# Shaping a minibinder for a bacterial ArsR family regulator

The target, an ArsR family transcriptional regulator: MIKAVAISAFGALAHEHRLQVFRMLIRKGPGGISAGDIAHRLGVPPSSLSFHLGQLERAGLIKSWRDQRRIIYAADIDGTRRVLTFLTEDCCDGHPEICGGLIAGNKARKGTPQRN

The starting design, a 73-residue helical minibinder: SNKHIKTFAKIFAVLLELRLGKDLSEMSKKELYKYFRKLGRKFWKAMFPQLPPLSPKDFKEAFREFYKWVKSQ

This is the structural model for those sequences.
């Protein structure tokens, strides 16, 4: 299950535009970016972007919601955490601080400090 | 292949940046190499399980591509 999720994520990220979208959304944080603004920043046609966003969303790396007439995209914290857990599973046995940083950082961006 | 190495390097950089919650471009080359050495081969195996492990030559190339991507972004 976790291995299949990670393999799907790698496939979704194996494209220059999808990498750029994903990084853009990670850096933006939970407020997200509209599909129109993503297309504008990348300089790509909306139809081409729609396919790439679908690939990322199917892999669980991004999520979307409607804001009036716009669709907003953001990095999916839960999906991303599953990928990182798979990749660091053996490494984290001796280094729990490496595995915990993402979760703590994302919670802090929501305005509540995580105690650990 | 060189194409797989370039793809790997970029994906590794994005996932590492997300994992650490830091802008990797602000880290020293020594620090970046430390993480690349610690995690890089595991990520490579997870991404390309049907390919052989990175040779020392390909490992150096992958780090160069990783570093280049980090500093250009």
């Amino acid at each position: 299950m976790i291995k299949a999720v990670a393999i799907s994520a790698f496939g979704a990220l194996a494209h220059e535009h999808r990498l750029q979208v994903f990084r853009m959304l990670i850096r933006k944080g939970p407020g997200g970016i509209s599909a129109g603004d993503i297309a504008h920043r990348l300089g790509v046609p909306p139809s081409s972007l729609s396919f790439h966003l679908g690939q990322l969303e199917r892999a669980g790396l991004i999520k979307s919601w409607r804001d009036q007439r716009r669709i907003i995209y953001a990095a999916d914290i839960d999906g991303t955490r599953r990928v990182l857990t798979f990749l660091t599973e053996d490494c984290c046995d001796g280094h729990p601080e490496i595995c915990g940083g993402l979760i703590a950082g994302n919670k802090a961006r929501k305005g509540t400090p995580q105690r650990n | 292949s060189n194409k797989h190495i370039k793809t790997f390097a970029k994906i590794f950089a994005v996932l590492l940046e997300l994992r650490l919650g830091k802008d990797l471009s602000e880290m020293s080359k020594k620090e970046l190499y430390k993480y690349f050495r610690k995690l890089g081969r595991k990520f490579w195996k997870a991404m390309f399980p049907q390919l052989p492990p990175l040779s020392p030559k390909d490992f150096k190339e992958a780090f160069r591509e990783f570093y280049k991507w980090v500093k250009s972004q």

The target's site combines hydrophobic side chains, including F10, L13, F22, L84 and L87, with the positively charged R23 and R27. The binder meets it mainly through helices 1 and 2.

All structures and outcomes here are computed predictions, not measurements. Each variant is compared with the template, the best design so far. Residues belong to the binder unless marked as the target's.

## 1. A46K/M47W/Q73R

Problem: In helix 2, A46 touches target F10 and F86, and M47 touches target F10. The terminal Q73 rests on target R23. What does A46K/M47W/Q73R do?

Solution: The modelled interface deteriorates sharply, leaving no reliable pose. Crowding at target F10 or repulsion between arginines could be responsible, but the substitutions cannot be separated.

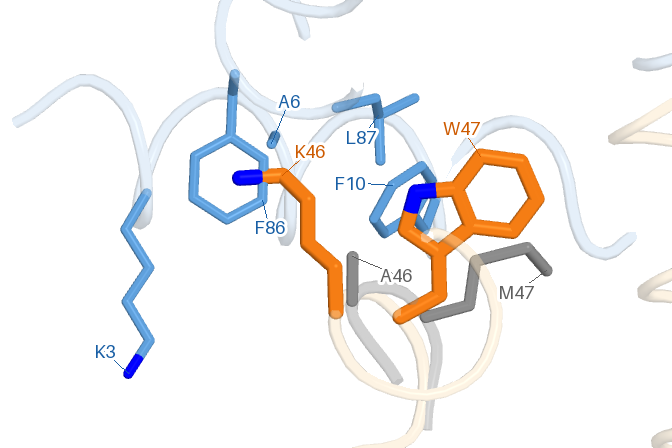
A46K/M47W laid onto the template's pose near target F10 and F86, with old side chains gray, new ones orange and target residues blue. Only one of the repeated predictions is pictured each time, with dashes for its possible hydrogen bonds; the description keeps to bonds found in a majority of the models.

## 2. E17Y

Problem: E17 in helix 1 forms salt bridges with target R23 and R27. Can tyrosine take its place?

Solution: The modelled interface deteriorates greatly, and the binder's placement becomes uncertain. Tyrosine lacks the negative charge that probably anchors this position.

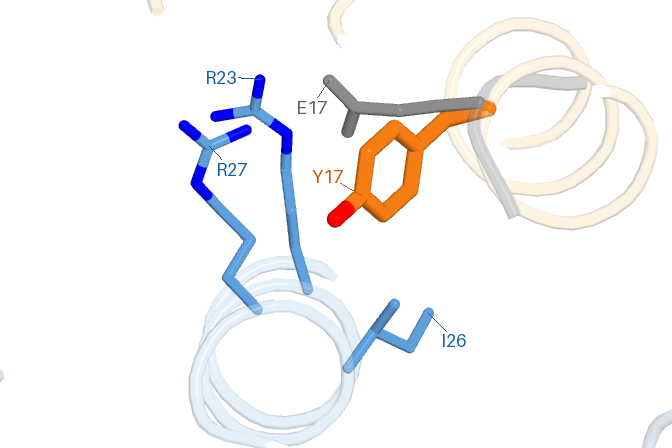
E17Y laid onto the template's pose beside target R23 and R27.

## 3. L15H

Problem: L15 in helix 1 lies against target F10 and L13. How does L15H fare?

Solution: A steep deterioration follows, with no dependable pose. A polar ring likely suits these greasy neighbours poorly.

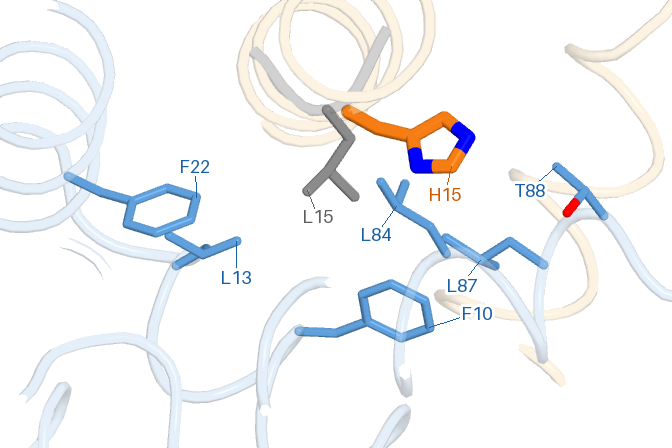
L15H laid onto the template's pose near target F10, L13 and L84.

## 4. L15V

Problem: Does valine, which is also hydrophobic, suit L15's place against target F10 and L13?

Solution: The modelled interface deteriorates, and the pose is again uncertain. Valine is shorter, suggesting that leucine's reach matters along with its hydrophobicity.

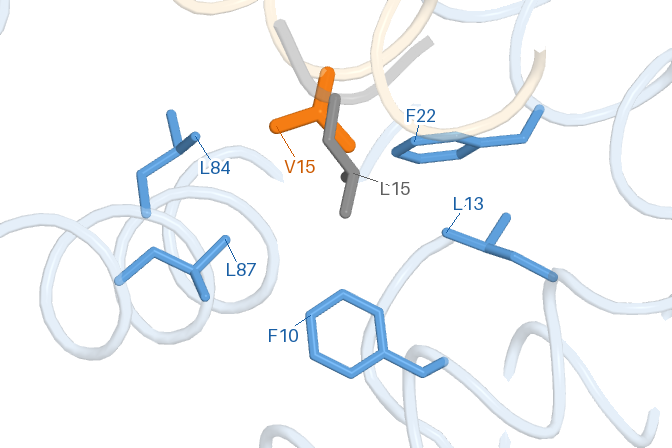
L15V near target F10, L13 and L87.

## 5. L18I

Problem: L18 in helix 1 nestles among target F22, I26, T80, L84 and L102. What comes of its isomer, isoleucine?

Solution: The modelled interface improves, and L18I enters the template. I18 keeps those neighbours except target T80. R19 gains target T88 but loses its hydrogen bond to the target I98 backbone, while V14 leaves target F22. These mixed changes do not explain the gain.

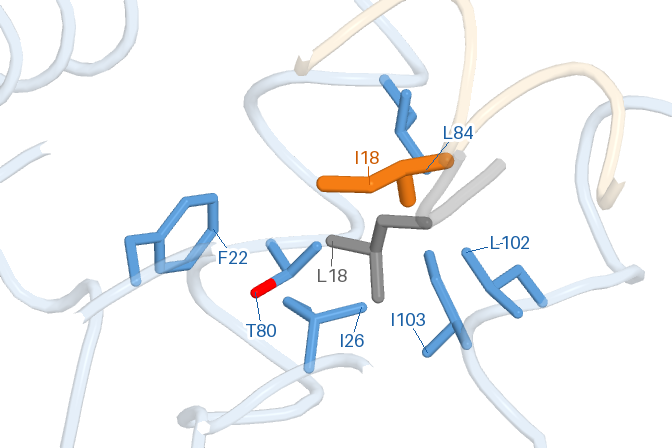
L18I among target F22, I26, T80 and L84.

## 6. W69F

Problem: W69 in helix 3 now leans on target R23. What happens with the smaller ring of W69F?

Solution: The modelled interface holds about steady, and W69 stays. F69 has no lasting target contact, so this packing seems to contribute little.

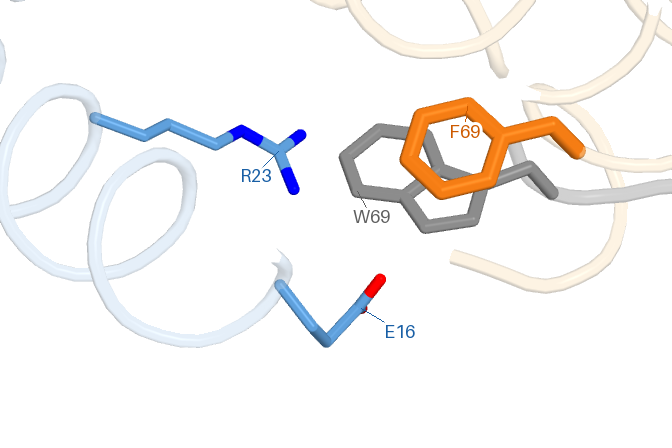
W69F near target E16 and R23.

## 7. E17L/I18L/Q73E

Problem: E17 pairs with target R23 and R27, I18 touches target F22, I26, L84 and L102, and Q73 hydrogen-bonds to target R23. How does E17L/I18L/Q73E fare?

Solution: The modelled interface deteriorates severely, without a trustworthy pose. Losing E17 is the likeliest cause, though it is not isolated here. The new acid at 73 does not rescue the variant.

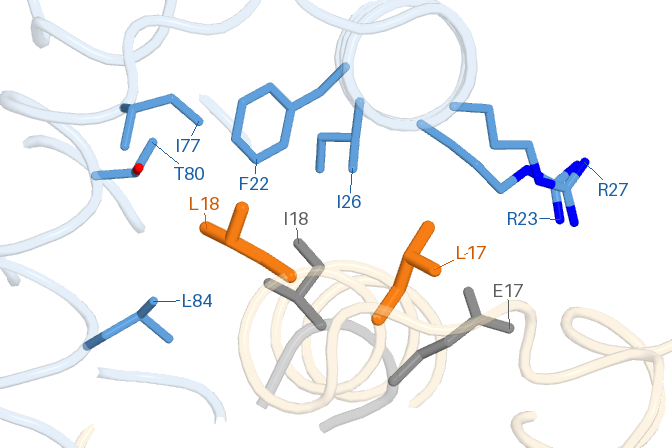
E17L/I18L near target F22, R23, I26 and R27.

## 8. E17V

Problem: Can a compact valine replace E17 between target R23 and R27?

Solution: Deterioration is large, and no clear pose emerges. Small and large neutral replacements fare alike, which points to charge rather than bulk.

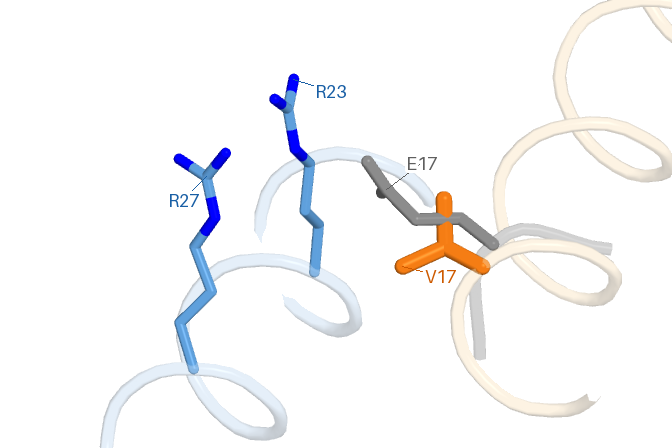
E17V beside target R23 and R27.

## 9. I18A

Problem: I18 contacts target F22, I26, L84 and L102. What does trimming it to alanine do?

Solution: The modelled interface is essentially unchanged, and I18 stays. A18 reaches only target I26, but K10 gains target L19, V14 target F22, and L15 target L13. Neighbours may be compensating for the lost packing.

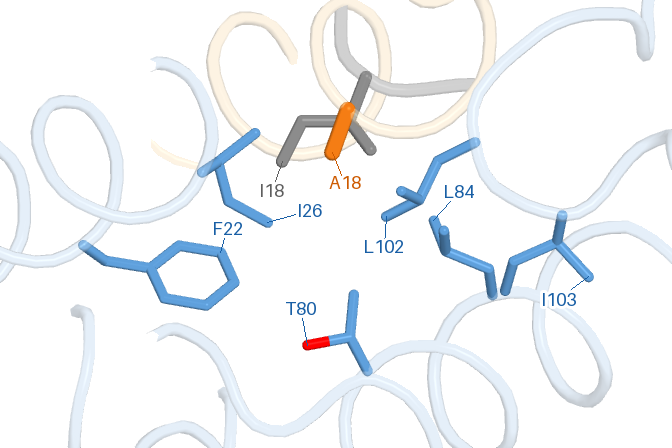
I18A near target F22, I26 and L84.

## 10. R19L

Problem: R19, at the end of helix 1, rests on target T88. How does R19L compare?

Solution: The modelled interface improves, and R19L is carried forward. Leucine touches target L84, T88 and L102, while V14 gains target F22, L15 target L84, and I18 target T80. An uncharged side chain probably settles better into this largely hydrophobic patch.

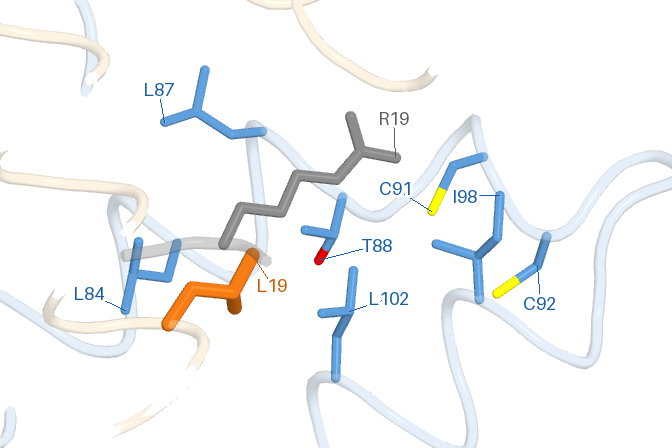
R19L near target L84, T88 and L102.

## 11. L20A

Problem: L20 in helix 1 only grazes target N106. What is the effect of L20A?

Solution: The modelled interface deteriorates. A20 has no persistent target contact, but losing so faint a touch hardly explains the result. Leucine might support the binder's own fold.

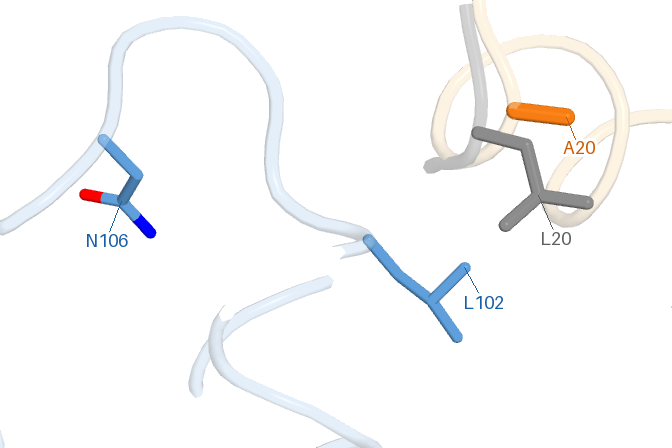
L20A near target L102 and N106.

## 12. L39F

Problem: L39 in helix 2 just brushes target I98. What does a phenylalanine do here?

Solution: The modelled interface stays much the same, so L39 remains. F39 reaches target C91 and C99, while binder L19 loses target L84. The two effects may cancel.

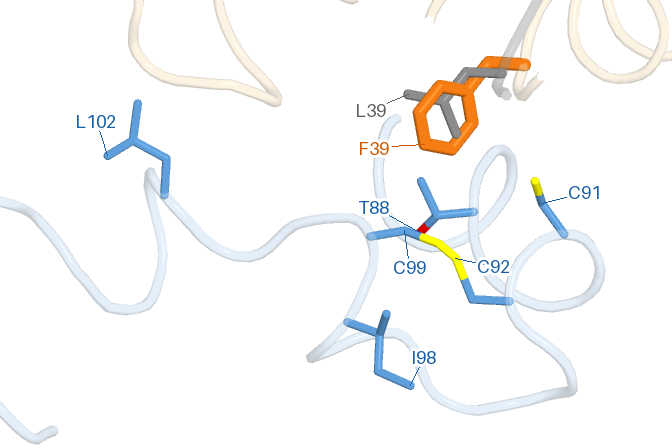
L39F near target C91, I98 and C99.

## 13. E17P/I18D/F43W

Problem: E17 pairs with target R23 and R27, I18 touches target F22, I26, T80 and L84, and F43 in helix 2 meets target L87. What follows from E17P/I18D/F43W?

Solution: The modelled interface deteriorates drastically, with no credible pose. Each substitution is suspect: proline removes the charge and strains helices, aspartate faces hydrophobic neighbours, and tryptophan adds bulk.

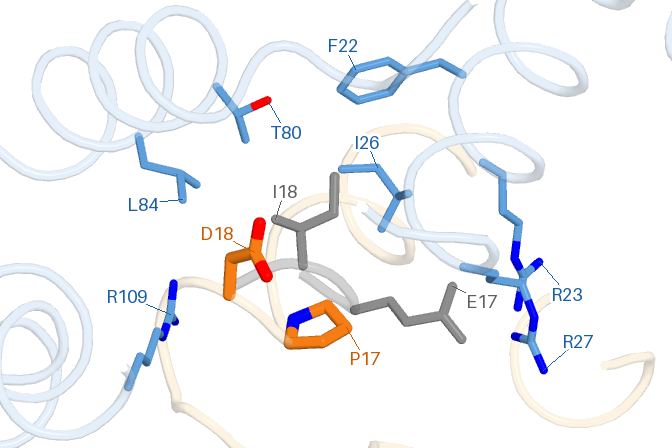
E17P/I18D near target F22, R23, I26 and R27.

## 14. L20S

Problem: How does a small, polar serine compare with L20, which skims target N106?

Solution: The modelled interface deteriorates, and S20 finds no stable partner on the target. As with alanine, the contacts offer little explanation.

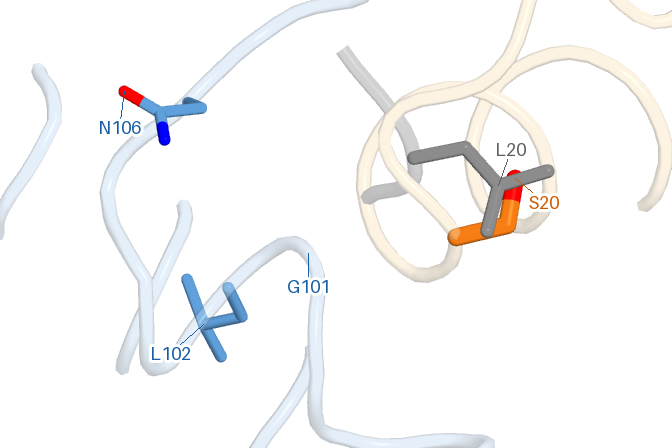
L20S near target G101, L102 and N106.

## 15. E17N

Problem: Asparagine can form hydrogen bonds. Can it stand in for E17 at target R23 and R27?

Solution: The modelled interface deteriorates heavily. The binder shifts, N17 holds no consistent contact, and Q73 slips off target R23. Polarity without charge, on a shorter side chain, appears insufficient.

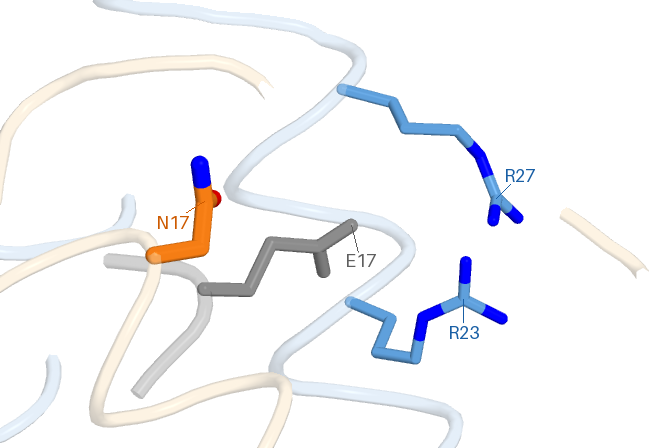
E17N beside target R23 and R27.

## 16. F43I

Problem: F43 sits against target L87. What does F43I do?

Solution: A large deterioration leaves the pose unresolved. Isoleucine is hydrophobic too, so shape may be the issue: it branches right beside the helix backbone.

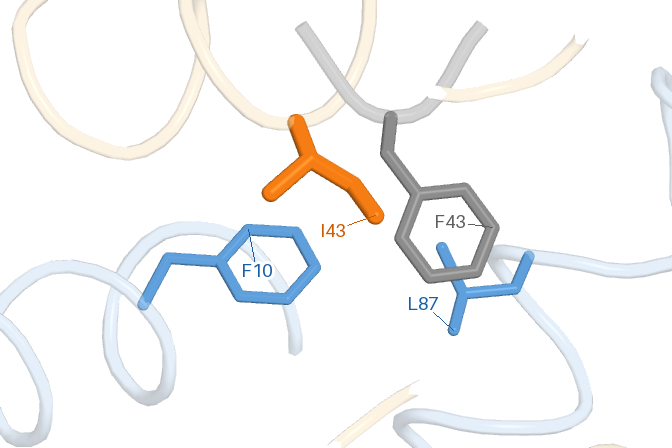
F43I near target F10 and L87.

## 17. V14A

Problem: V14 in helix 1 fits against target L19, F22 and R23. How does V14A fare?

Solution: The modelled interface deteriorates greatly, and the binder has no assured placement. Removing valine's methyl groups probably leaves a gap in the packing.

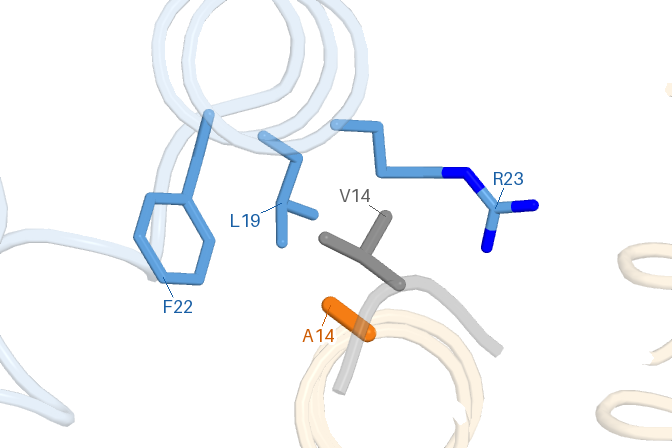
V14A near target L19, F22 and R23.

## 18. T7D/L20A/F43L

Problem: T7 in helix 1 touches target A14, L20 grazes target N106, and F43 meets target L87. What does T7D/L20A/F43L do?

Solution: The modelled interface improves, and all three join the template. D7 and A20 make no steady target contact, while L43 meets target F10. L15 and L39 gain target L87, L39 also gains target T88, and V14 loses target F22.

Leucine at 43 may make room for this repacking without isoleucine's awkward branch, but no substitution can be credited individually. L20A was harmful alone, so it is either offset or dependent on context.

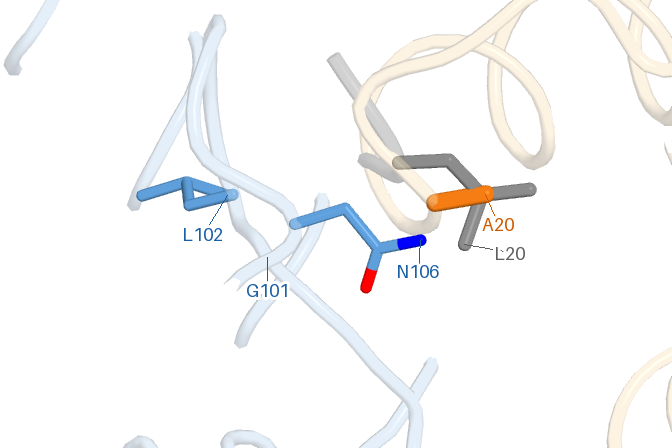
L20A near target G101, L102 and N106.

## 19. L19E/A20V/L39M

Problem: Binder L19 touches target L84 and T88, A20 has no regular partner, and L39 meets target L87, T88 and C91. How does L19E/A20V/L39M compare?

Solution: The modelled interface deteriorates, so the template stands. E19 and M39 each pack only against target T88, and D23 loses its salt bridge to target R27. These losses plausibly outweigh the gains: a backbone hydrogen bond from E19 to target G101, light V20 contacts with target G100 and G101, K38 on target C91, and L43 on target L87.

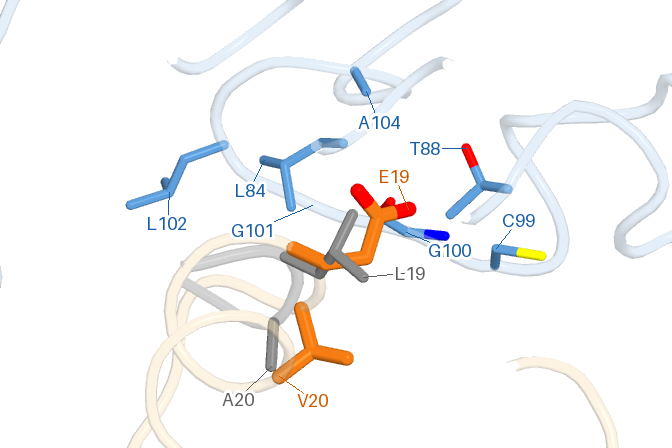
L19E/A20V near target L84, T88 and G101.

## What this target wants

The best design is variant 18, carrying T7D/L18I/R19L/L20A/F43L: SNKHIKDFAKIFAVLLEILAGKDLSEMSKKELYKYFRKLGRKLWKAMFPQLPPLSPKDFKEAFREFYKWVKSQ

Its interface is confidently predicted and much improved over the start.

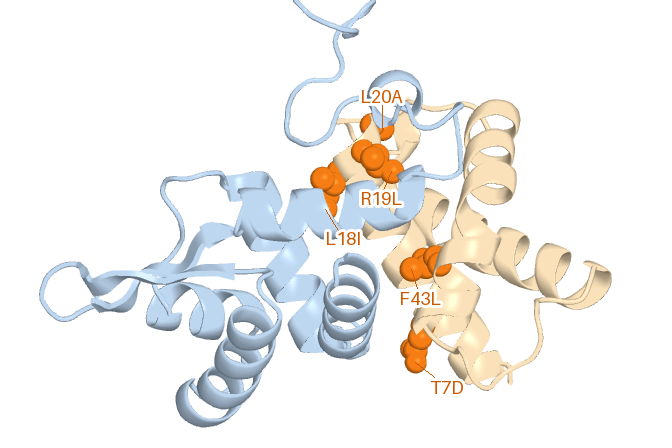
The final complex, with the target pale blue, the binder pale orange and side chains that differ from the start as orange spheres.

The predictions favor glutamate at 17, facing target R23 and R27, within a hydrophobic helix 1: valine at 14, leucine at 15 and leucine at 19, the last against target L84 and T88. Isoleucine beats leucine at 18, although alanine does about as well as isoleucine.

In helix 2, leucine or phenylalanine serves at 39, and the best design places L43, A46 and M47 against target F10. I11 adds packing, while D23 pairs with target R27 and K42 with target E89 and D90, though these three are never varied. The ring at 69 appears less important.

The predictions argue against neutral residues at 17, shrinking 14 or 15, histidine at 15, isoleucine at 43, and shortening L20 on its own.